The target was a DUF2203 domain-containing protein from an unclassified Candidatus Omnitrophota organism; the sequence used may be one domain of it. Its site was a mostly helical surface of mixed hydrophobic and charged residues, bordered by a short strand and loop. A 93-residue minibinder lay against it through its first and third helices. All structures and changes in binding described here were computed, and none was measured.

Target sequence: MTRKKRRIFTLQEADALLPELEKRLKLLRTKKEAYSRTHDLLFMHELVCTAERTNGVLEEKDDLEDGIHALEGAIEDLAKDVETIFAMGCLLRNIEKGRVEFFGKHEGREVYFSWQLGEPHISHYRPFEGKVHERVPLSGKPATKSQK

Starting binder, the first reference: EELSREELIEILREVYFEVRDDIFDIVLTSPFDKEYMEYALSQINDIIKEALLKAFRRRGLRFSVFNLFFNLLLRHFYRSLYRFYPIRFRLRR

Co-folded model of the target and the binder:
Amino acid sequence: MTRKKRRIFTLQEADALLPELEKRLKLLRTKKEAYSRTHDLLFMHELVCTAERTNGVLEEKDDLEDGIHALEGAIEDLAKDVETIFAMGCLLRNIEKGRVEFFGKHEGREVYFSWQLGEPHISHYRPFEGKVHERVPLSGKPATKSQK
Amino acid sequence: EELSREELIEILREVYFEVRDDIFDIVLTSPFDKEYMEYALSQINDIIKEALLKAFRRRGLRFSVFNLFFNLLLRHFYRSLYRFYPIRFRLRR
């Protein structure tokens, strides 16, 4: 594994990114839907073509280059936006829900601050060794009010 | 073990649409590096296998053709994974 420089966010720094992330995540969802449609159409085409050509045995024989080319275009378009979000220093966790995480500290412990589209500010975190989908409220334990 | 063409298509379609969103999330959100690619493949395999087992049990199917269905589904999703990661590598500079 290549060692990567990891940005450490304060809660305030992560909150400051949310307006930009909201715009990018909504666009990303739209691009994911286009990717999904292209992938679905290619799958259905391949399924029908394979079933028509073999008697109960599925084989890959295709004139599917146009569909594959369309999929590659959708992937490239989508990958641009994904890499832009990673470059902001956050982790993209779920595109449909618009969920991201920010590595930081909470009550002296390393955590992943967790935010999802529709939430007005960061109000959850995942413990550093917590399960990928775990979200624990920050409630009752506000971050320090001191700025760095 | 002798499935009609229509039954084969229905099973593959059902499983594909049951799992595709989860697999797309794995493909599209995984951090790029070789360690995570192996992990992503393992997750994709498990998701497909579990859904396919459920579909077979619900229909009372024998598992003699299970690997055929599994490999066909796996091929379609692996195409996205193997094309997506090289593109992301180029975009990272």
């Amino acid at each position: 594994m290549t060692r990567k420089k990891r940005r450490i966010f304060t809660l305030q720094e992560a909150d400051a990114l949310l307006p930009e992330l909201e715009k990018r995540l909504k666009l990303l969802r739209t691009k994911k839907e286009a990717y999904s449609r292209t992938h679905d159409l290619l799958f259905m085409h391949e399924l029908v073509c394979t079933a028509e050509r073999t008697n109960g045995v599925l084989e890959e024989k295709d004139d599917l280059e146009d569909g594959i080319h369309a999929l590659e275009g959708a992937i490239e378009d989508l990958a641009k936006d994904v890499e832009t979000i990673f470059a902001m220093g956050c982790l993209l966790r779920n595109i449909e829900k618009g969920r991201v995480e920010f590595f930081g500290k909470h009550e002296g412990r390393e955590v992943y601050f967790s935010w999802q589209l529709g939430e007005p500010h960061i109000s959850h975190y995942r413990p550093f060794e917590g399960k990928v989908h775990e979200r624990v409220p920050l409630s009752g334990k506000p971050a320090t009010k001191s700025q760095k | 073990e002798e499935l009609s063409r229509e039954e084969l298509i229905e099973i593959l379609r059902e499983v594909y649409f049951e799992v595709r969103d989860d697999i797309f999330d794995i493909v599209l959100t995984s951090p790029f590096d070789k360690e995570y690619m192996e992990y992503a493949l393992s997750q994709i395999n498990d998701i497909i296998k579990e859904a396919l087992l459920k579909a077979f049990r619900r229909r009372g199917l024998r598992f003699s053709v299970f690997n055929l269905f599994f490999n066909l589904l796996l091929r379609h999703f692996y195409r996205s994974l193997y094309r997506f990661y090289p593109i992301r590598f180029r975009l990272r500079r």

Each design edited the binder of the current reference, the best so far, and was compared with it.

## Design 1

Arg20Asn with Glu35Tyr gave much lower predicted affinity. In helix 1, Arg20 had formed a salt bridge with target Asp40; Asn kept only a hydrogen bond. Binder position 35 made no steady contact either way, so the lost charge pair was the likelier cause.

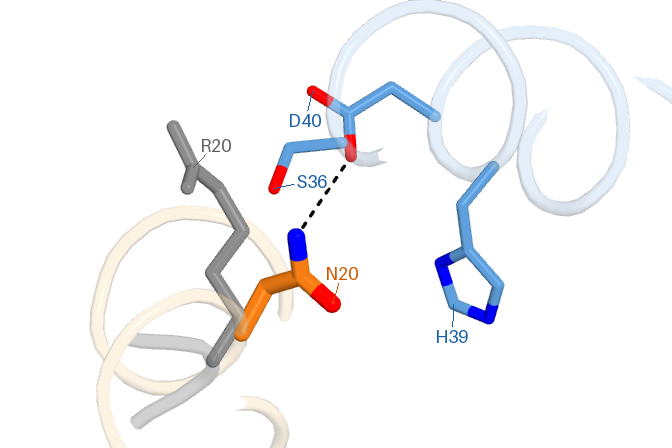
Arg20Asn near target Ser36, His39 and Asp40, with the old side chain gray, the new one orange and target residues blue. Each close-up shows one of several predicted models, with close polar atoms joined by dashes; only those that persist from model to model count as bonds in the text.

## Design 2

Arg5Pro, Phe32Met, Arg59Leu and Phe84Val were together favored by the calculation. Pro5 gave up packing on target Ala51, Met32 grazed target Glu83, and position 59 stayed off the interface. In helix 3, Phe84 had covered target Ile75, Ala79 and Val82, while Val reached only Ile75. These contacts did not explain the gain. All four edits entered the reference.

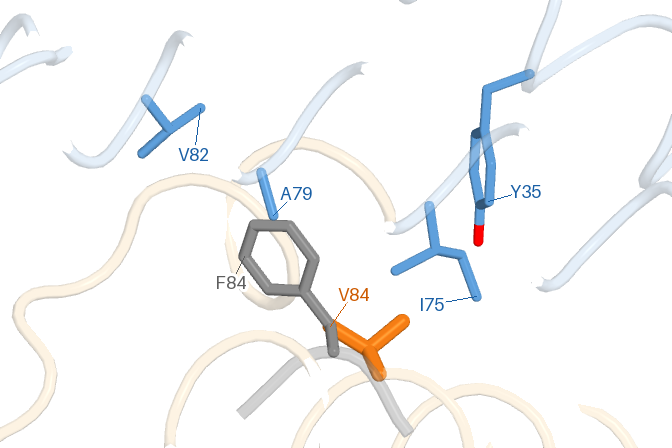
Phe84Val beside target Tyr35, Ile75, Ala79 and Val82.

## Design 3

The calculation strongly disfavored Leu72Asn with Arg83Pro, both in helix 3. Position 72 made no steady contact, and Pro83 packed on target Ile68 as Arg had. Proline may have distorted the helix, since neighboring Arg79 and Ser80 lost their bonds to target Glu46 and Tyr35.

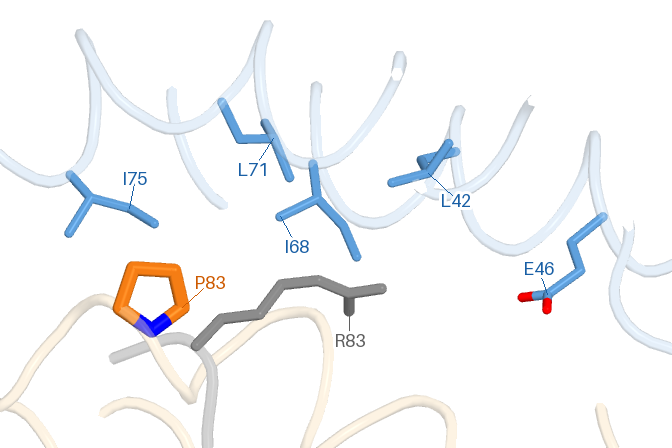
Arg83Pro near target Glu46, Ile68, Leu71 and Ile75.

## Design 4

With Ile9Met and Thr29Met, predicted affinity was lower. In helix 1, Met9 packed on target Leu47 and Val48, where Ile had brushed Leu47 and Ala51. Met29 added target Arg93 to its Leu92 and Ile95 contacts. Binder Leu28, however, left target Tyr35, so the longer side chains may have unsettled nearby packing.

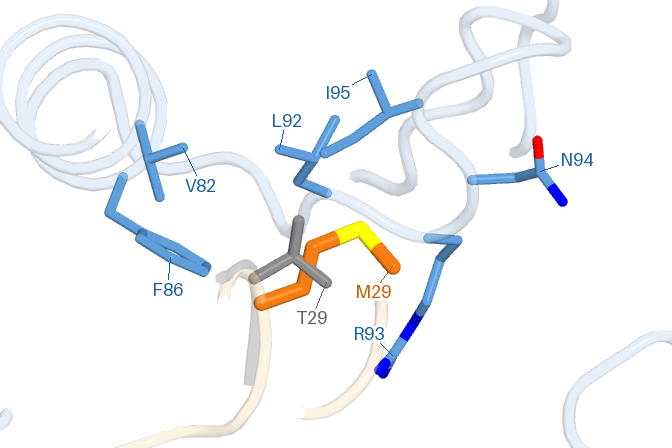
Thr29Met beside target Leu92, Arg93, Asn94 and Ile95.

## Design 5

Arg13Glu and Arg92Leu were disfavored by the calculation. Position 13 still packed on target Met44, and binder Leu92 packed on target Glu83, which Arg had only grazed. The contacts offered little explanation, though removing positive charge near an acid-rich site may have hurt.

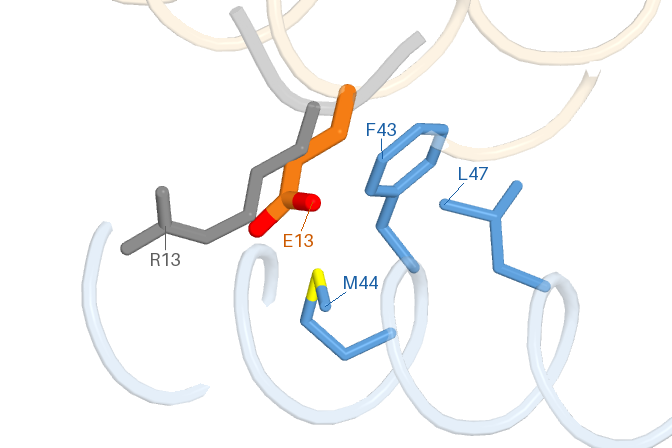
Arg13Glu near target Phe43, Met44 and Leu47.

## Design 6

Asp25Asn with Leu28Phe, in helix 1, gave higher predicted affinity. Asp25 had paired with target Lys32 but sat near the like-charged Glu96. Neutral Asn hydrogen-bonded to Glu96 and the Ile95 backbone, while binder Asp21 took over Lys32. Phe28 extended leucine's packing on target Tyr35 and Leu78 to Ile75 and Val82. Reduced repulsion and a better-filled hydrophobic patch could both have contributed. This became the reference.

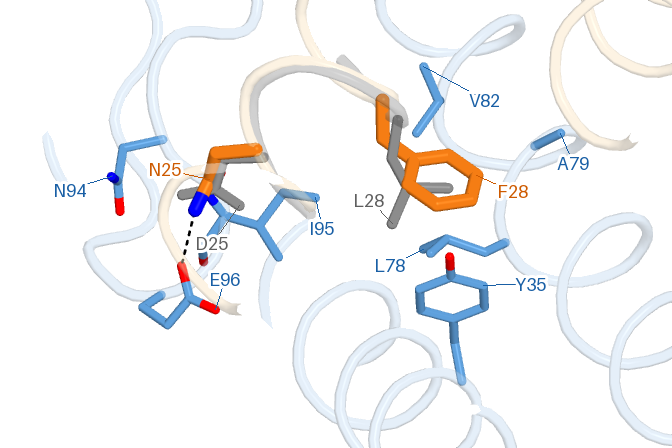
Leu28Phe and Asp25Asn among target Tyr35, Leu78, Val82, Asn94, Ile95 and Glu96.

## Design 7

Predicted affinity was lower for Phe77Leu with Arg79Ile, in helix 3. Leu77 only skimmed target His39, on which Phe had packed. Ile79 lost arginine's packing on target Leu42 and its salt bridge to Glu46. Both replacements were probably too short to reach well.

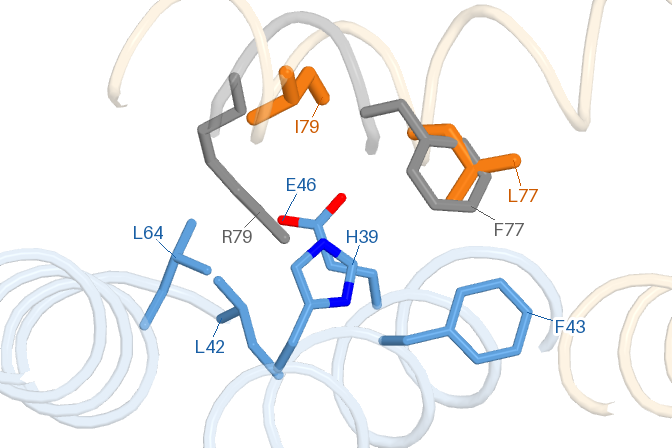
Arg79Ile and Phe77Leu near target His39, Leu42 and Glu46.

## Design 8

The calculation disfavored Phe24Leu with Asn25Gly. Leu24 kept target Tyr35, Ser36 and His39 but lost Lys32. Gly25 gave up the hydrogen bonds to the target's Ile95 and Glu96, and glycine's flexibility may also have loosened helix 1.

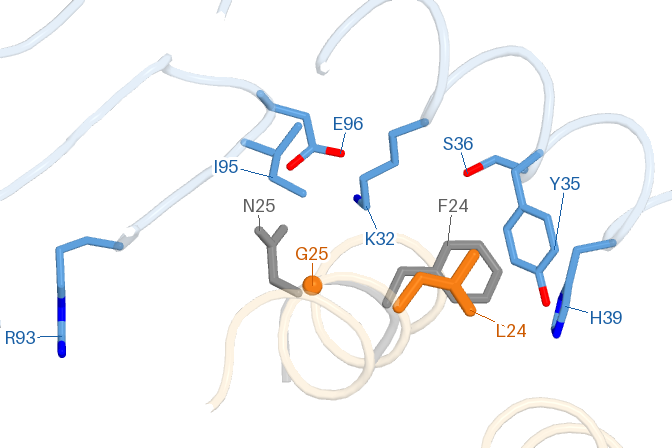
Phe24Leu and Asn25Gly near target Lys32, Tyr35, His39, Ile95 and Glu96.

## Design 9

Pro5Glu, Tyr16Gln, Phe17Met and Arg79Glu together had lower predicted affinity. Position 5 remained marginal. In helix 1, Tyr16 had packed on target His39, Asp40 and Phe43 and hydrogen-bonded to the first two; Gln lost His39 entirely. Met17 loosened the packing on Asp40. Glu79 turned the salt bridge with target Glu46 into a like-charge approach, another plausible cost.

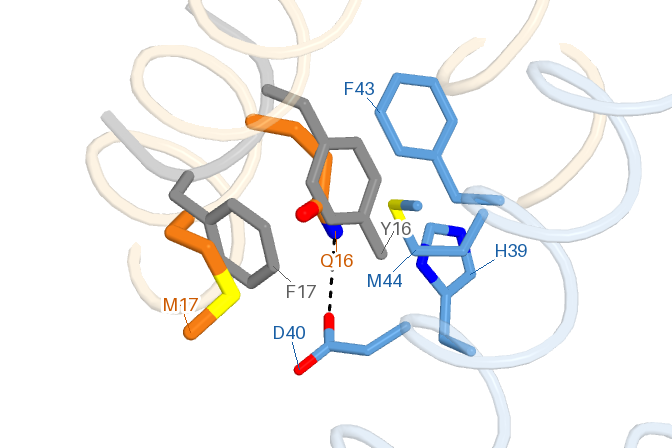
Tyr16Gln and Phe17Met beside target His39, Asp40 and Phe43.

## Design 10

Tyr16Phe with Thr29Asp was strongly disfavored by the calculation. Phe16 kept the ring packing but, lacking a hydroxyl, made no hydrogen bonds to target His39 or Asp40. Asp29 left target Leu92, paired with Lys32 in place of binder Asp21, and came near the acidic Glu96. Either edit could have been responsible.

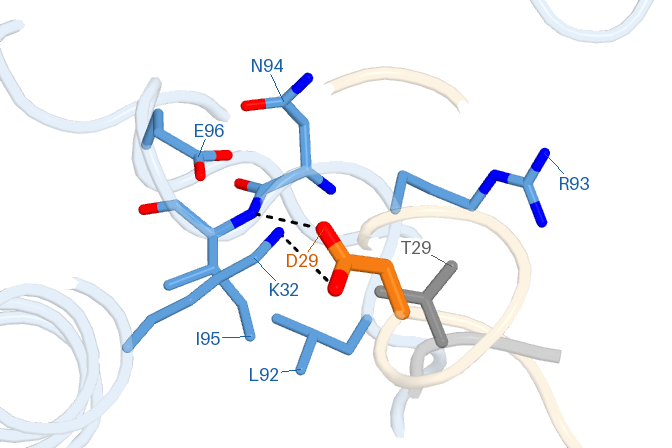
Thr29Asp near target Lys32, Leu92, Ile95 and Glu96.

## Design 11

Val19Thr, Phe24Gln, His76Arg and Arg93Gln left predicted affinity about unchanged. Binder positions 19 and 93 made no steady contact. Gln24 traded some ring packing for hydrogen bonds to target Lys32 and Ser36. In helix 3, Arg76 replaced histidine's hydrogen bond to target Glu46 with a salt bridge. Gains and losses may have cancelled, and the reference stood.

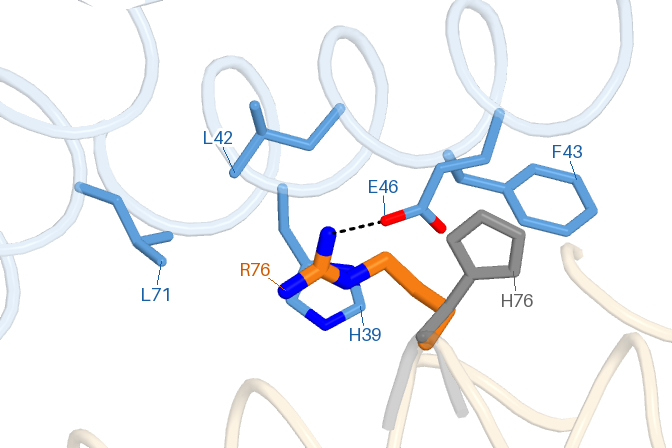
His76Arg among target His39, Leu42, Phe43 and Glu46.

## Design 12

The calculation was roughly indifferent to Arg79Met with Leu91Tyr. Met79 lost the salt bridge to target Glu46 but packed on Leu71. Tyr91, in helix 3, kept target Lys80 and Glu83, lost Ala79 and hydrogen-bonded to Glu76. The salt bridge thus seemed replaceable, at least in this combination. Neither edit was kept.

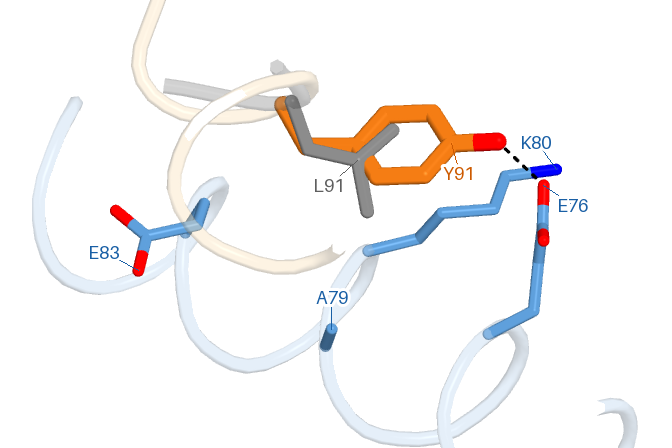
Leu91Tyr beside target Glu76, Ala79, Lys80 and Glu83.

## Design 13

For Leu12Ser, Asp21Ser, Arg79Ile and Arg88Asn, predicted affinity was lower. Ser12 still touched target Leu47. Ser21 swapped the salt bridge with target Lys32 for hydrogen bonds to Lys32 and Glu96. Ile79 and Asn88 lost salt bridges to target Glu46 and Glu83. The combined loss of charge pairs probably outweighed the new bonds.

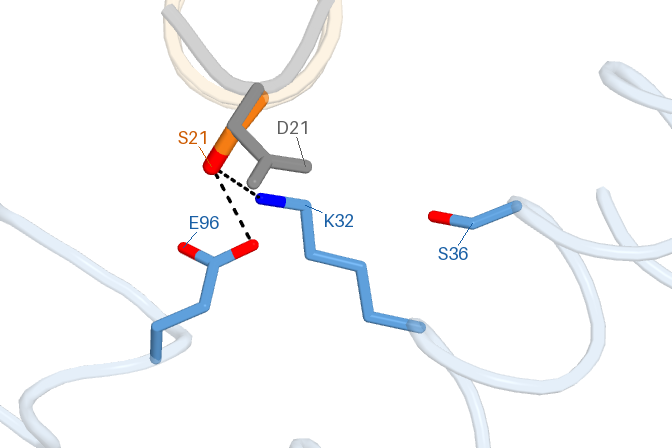
Asp21Ser near target Lys32, Ser36 and Glu96.

## Design 14

Arg20Ile, Phe24Arg, Arg79Lys and Arg88Tyr gave far lower predicted affinity. Ile20 lost the salt bridge to target Asp40; Arg24 took it over but abandoned the packing on Lys32 and Tyr35. Lys79 kept target Glu46, while Tyr88 exchanged its bridge to target Glu83 for hydrophobic contacts. Relocating the positive charge apparently did not compensate for these disruptions.

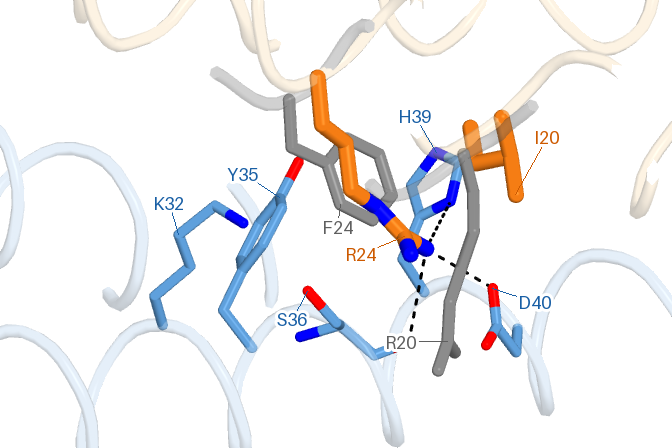
Phe24Arg and Arg20Ile near target Lys32, Tyr35, Ser36, His39 and Asp40.

## Design 15

The calculation heavily disfavored Tyr16Glu, Phe17Glu, Asp21Glu and Met32Tyr. Glu16 lost tyrosine's hydrogen bonds and faced the like-charged target Asp40, and Glu17 lost contact altogether. Glu21 stayed near target Glu96 without pairing with Lys32. Loop residue Tyr32 made no steady contact. Acids replacing aromatic rings beside Asp40 were the likely problem.

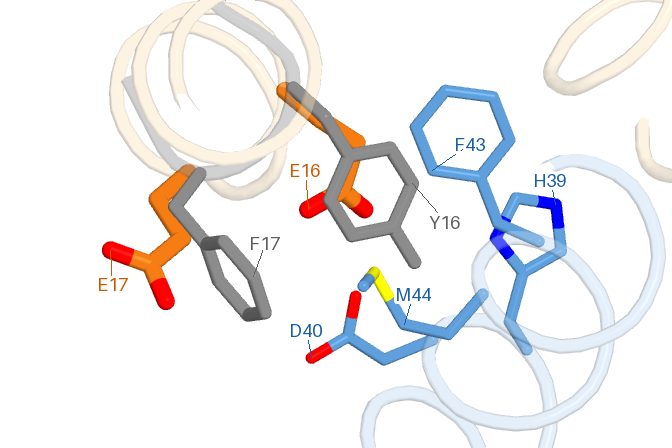
Tyr16Glu and Phe17Glu near target His39, Asp40 and Phe43.

## Design 16

With Ile9Lys, Arg20Ile, Leu73Arg and Leu91Phe, predicted affinity was much lower. The binder shifted on the target, obscuring individual effects. Lys9 left target Leu47 and Ala51 for Met44, Ile20 lost the Asp40 salt bridge, and Phe91 lost its packing. Position 73 in helix 3, which had grazed target Phe43, now paired with Glu46 but approached the positive Arg53.

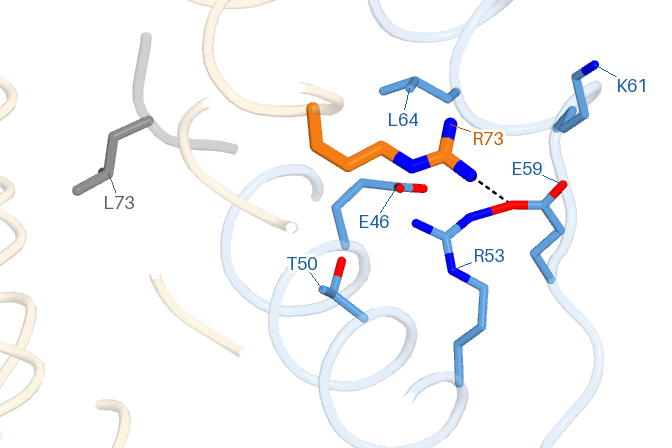
Leu73Arg near target Glu46, Arg53 and Leu64, with the old binder laid onto the new pose.

## Design 17

Arg20His, Phe28Trp, His76Leu and Leu91Ser were disfavored by the calculation. Trp28 extended its packing to target Ala79 and Ile95. However, His20 reduced the salt bridge with target Asp40 to a hydrogen bond, Leu76 lost hydrogen bonds to His39 and Glu46, and Ser91 lost Lys80. Those losses may have masked any benefit from the larger ring.

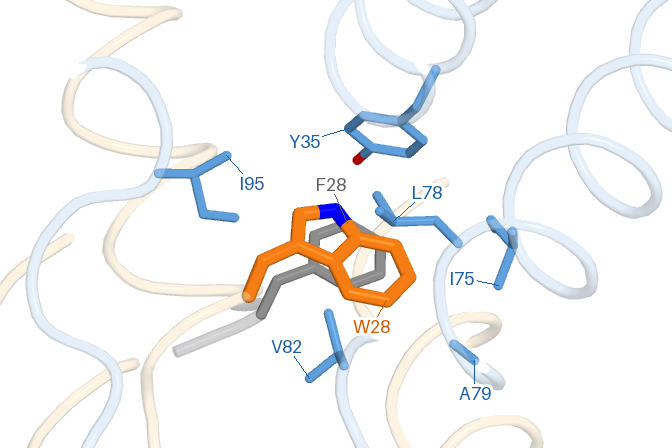
Phe28Trp among target Tyr35, Ile75, Leu78, Ala79, Val82 and Ile95.

## The resulting binder

Design 6 was best overall, with a confidently modelled interface and far higher predicted affinity than the start. It carried Arg5Pro, Asp25Asn, Leu28Phe, Phe32Met, Arg59Leu and Phe84Val.

Final sequence: EELSPEELIEILREVYFEVRDDIFNIVFTSPMDKEYMEYALSQINDIIKEALLKAFRRLGLRFSVFNLFFNLLLRHFYRSLYRVYPIRFRLRR

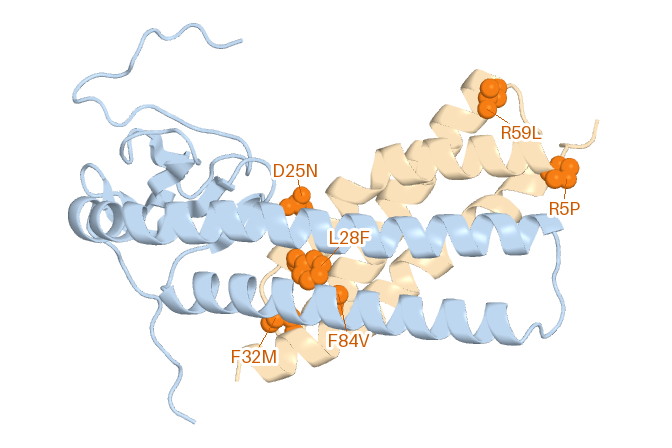
The final complex, with the target pale blue, the binder pale orange and side chains that differ from the start as orange spheres.

## What the target wants

Because edits came in groups, these preferences are inferences. In helix 1, the predictions favor Tyr16, with ring and hydroxyl against target His39 and Asp40, and Arg20 paired with Asp40; every design replacing either was disfavored. They also favor Asp21 for target Lys32, neutral Asn25 beside target Glu96, and Phe28 on the patch formed by target Tyr35, Ile75, Leu78 and Val82. Hydrophobic Ile9 and Leu12 covered target Leu47.

In helix 3, the predictions favor a hydrogen-bonding or basic residue at 76 for target Glu46, and arginines at 79, 83, 88 and 90 facing target glutamates. Gln24, Met79 and Tyr91 were tolerated in combination with other edits. The predictions argue against acids facing target Asp40 or Glu46, an added acid near Glu96, proline or glycine within the contacting stretches of helix, and giving up several salt bridges at once.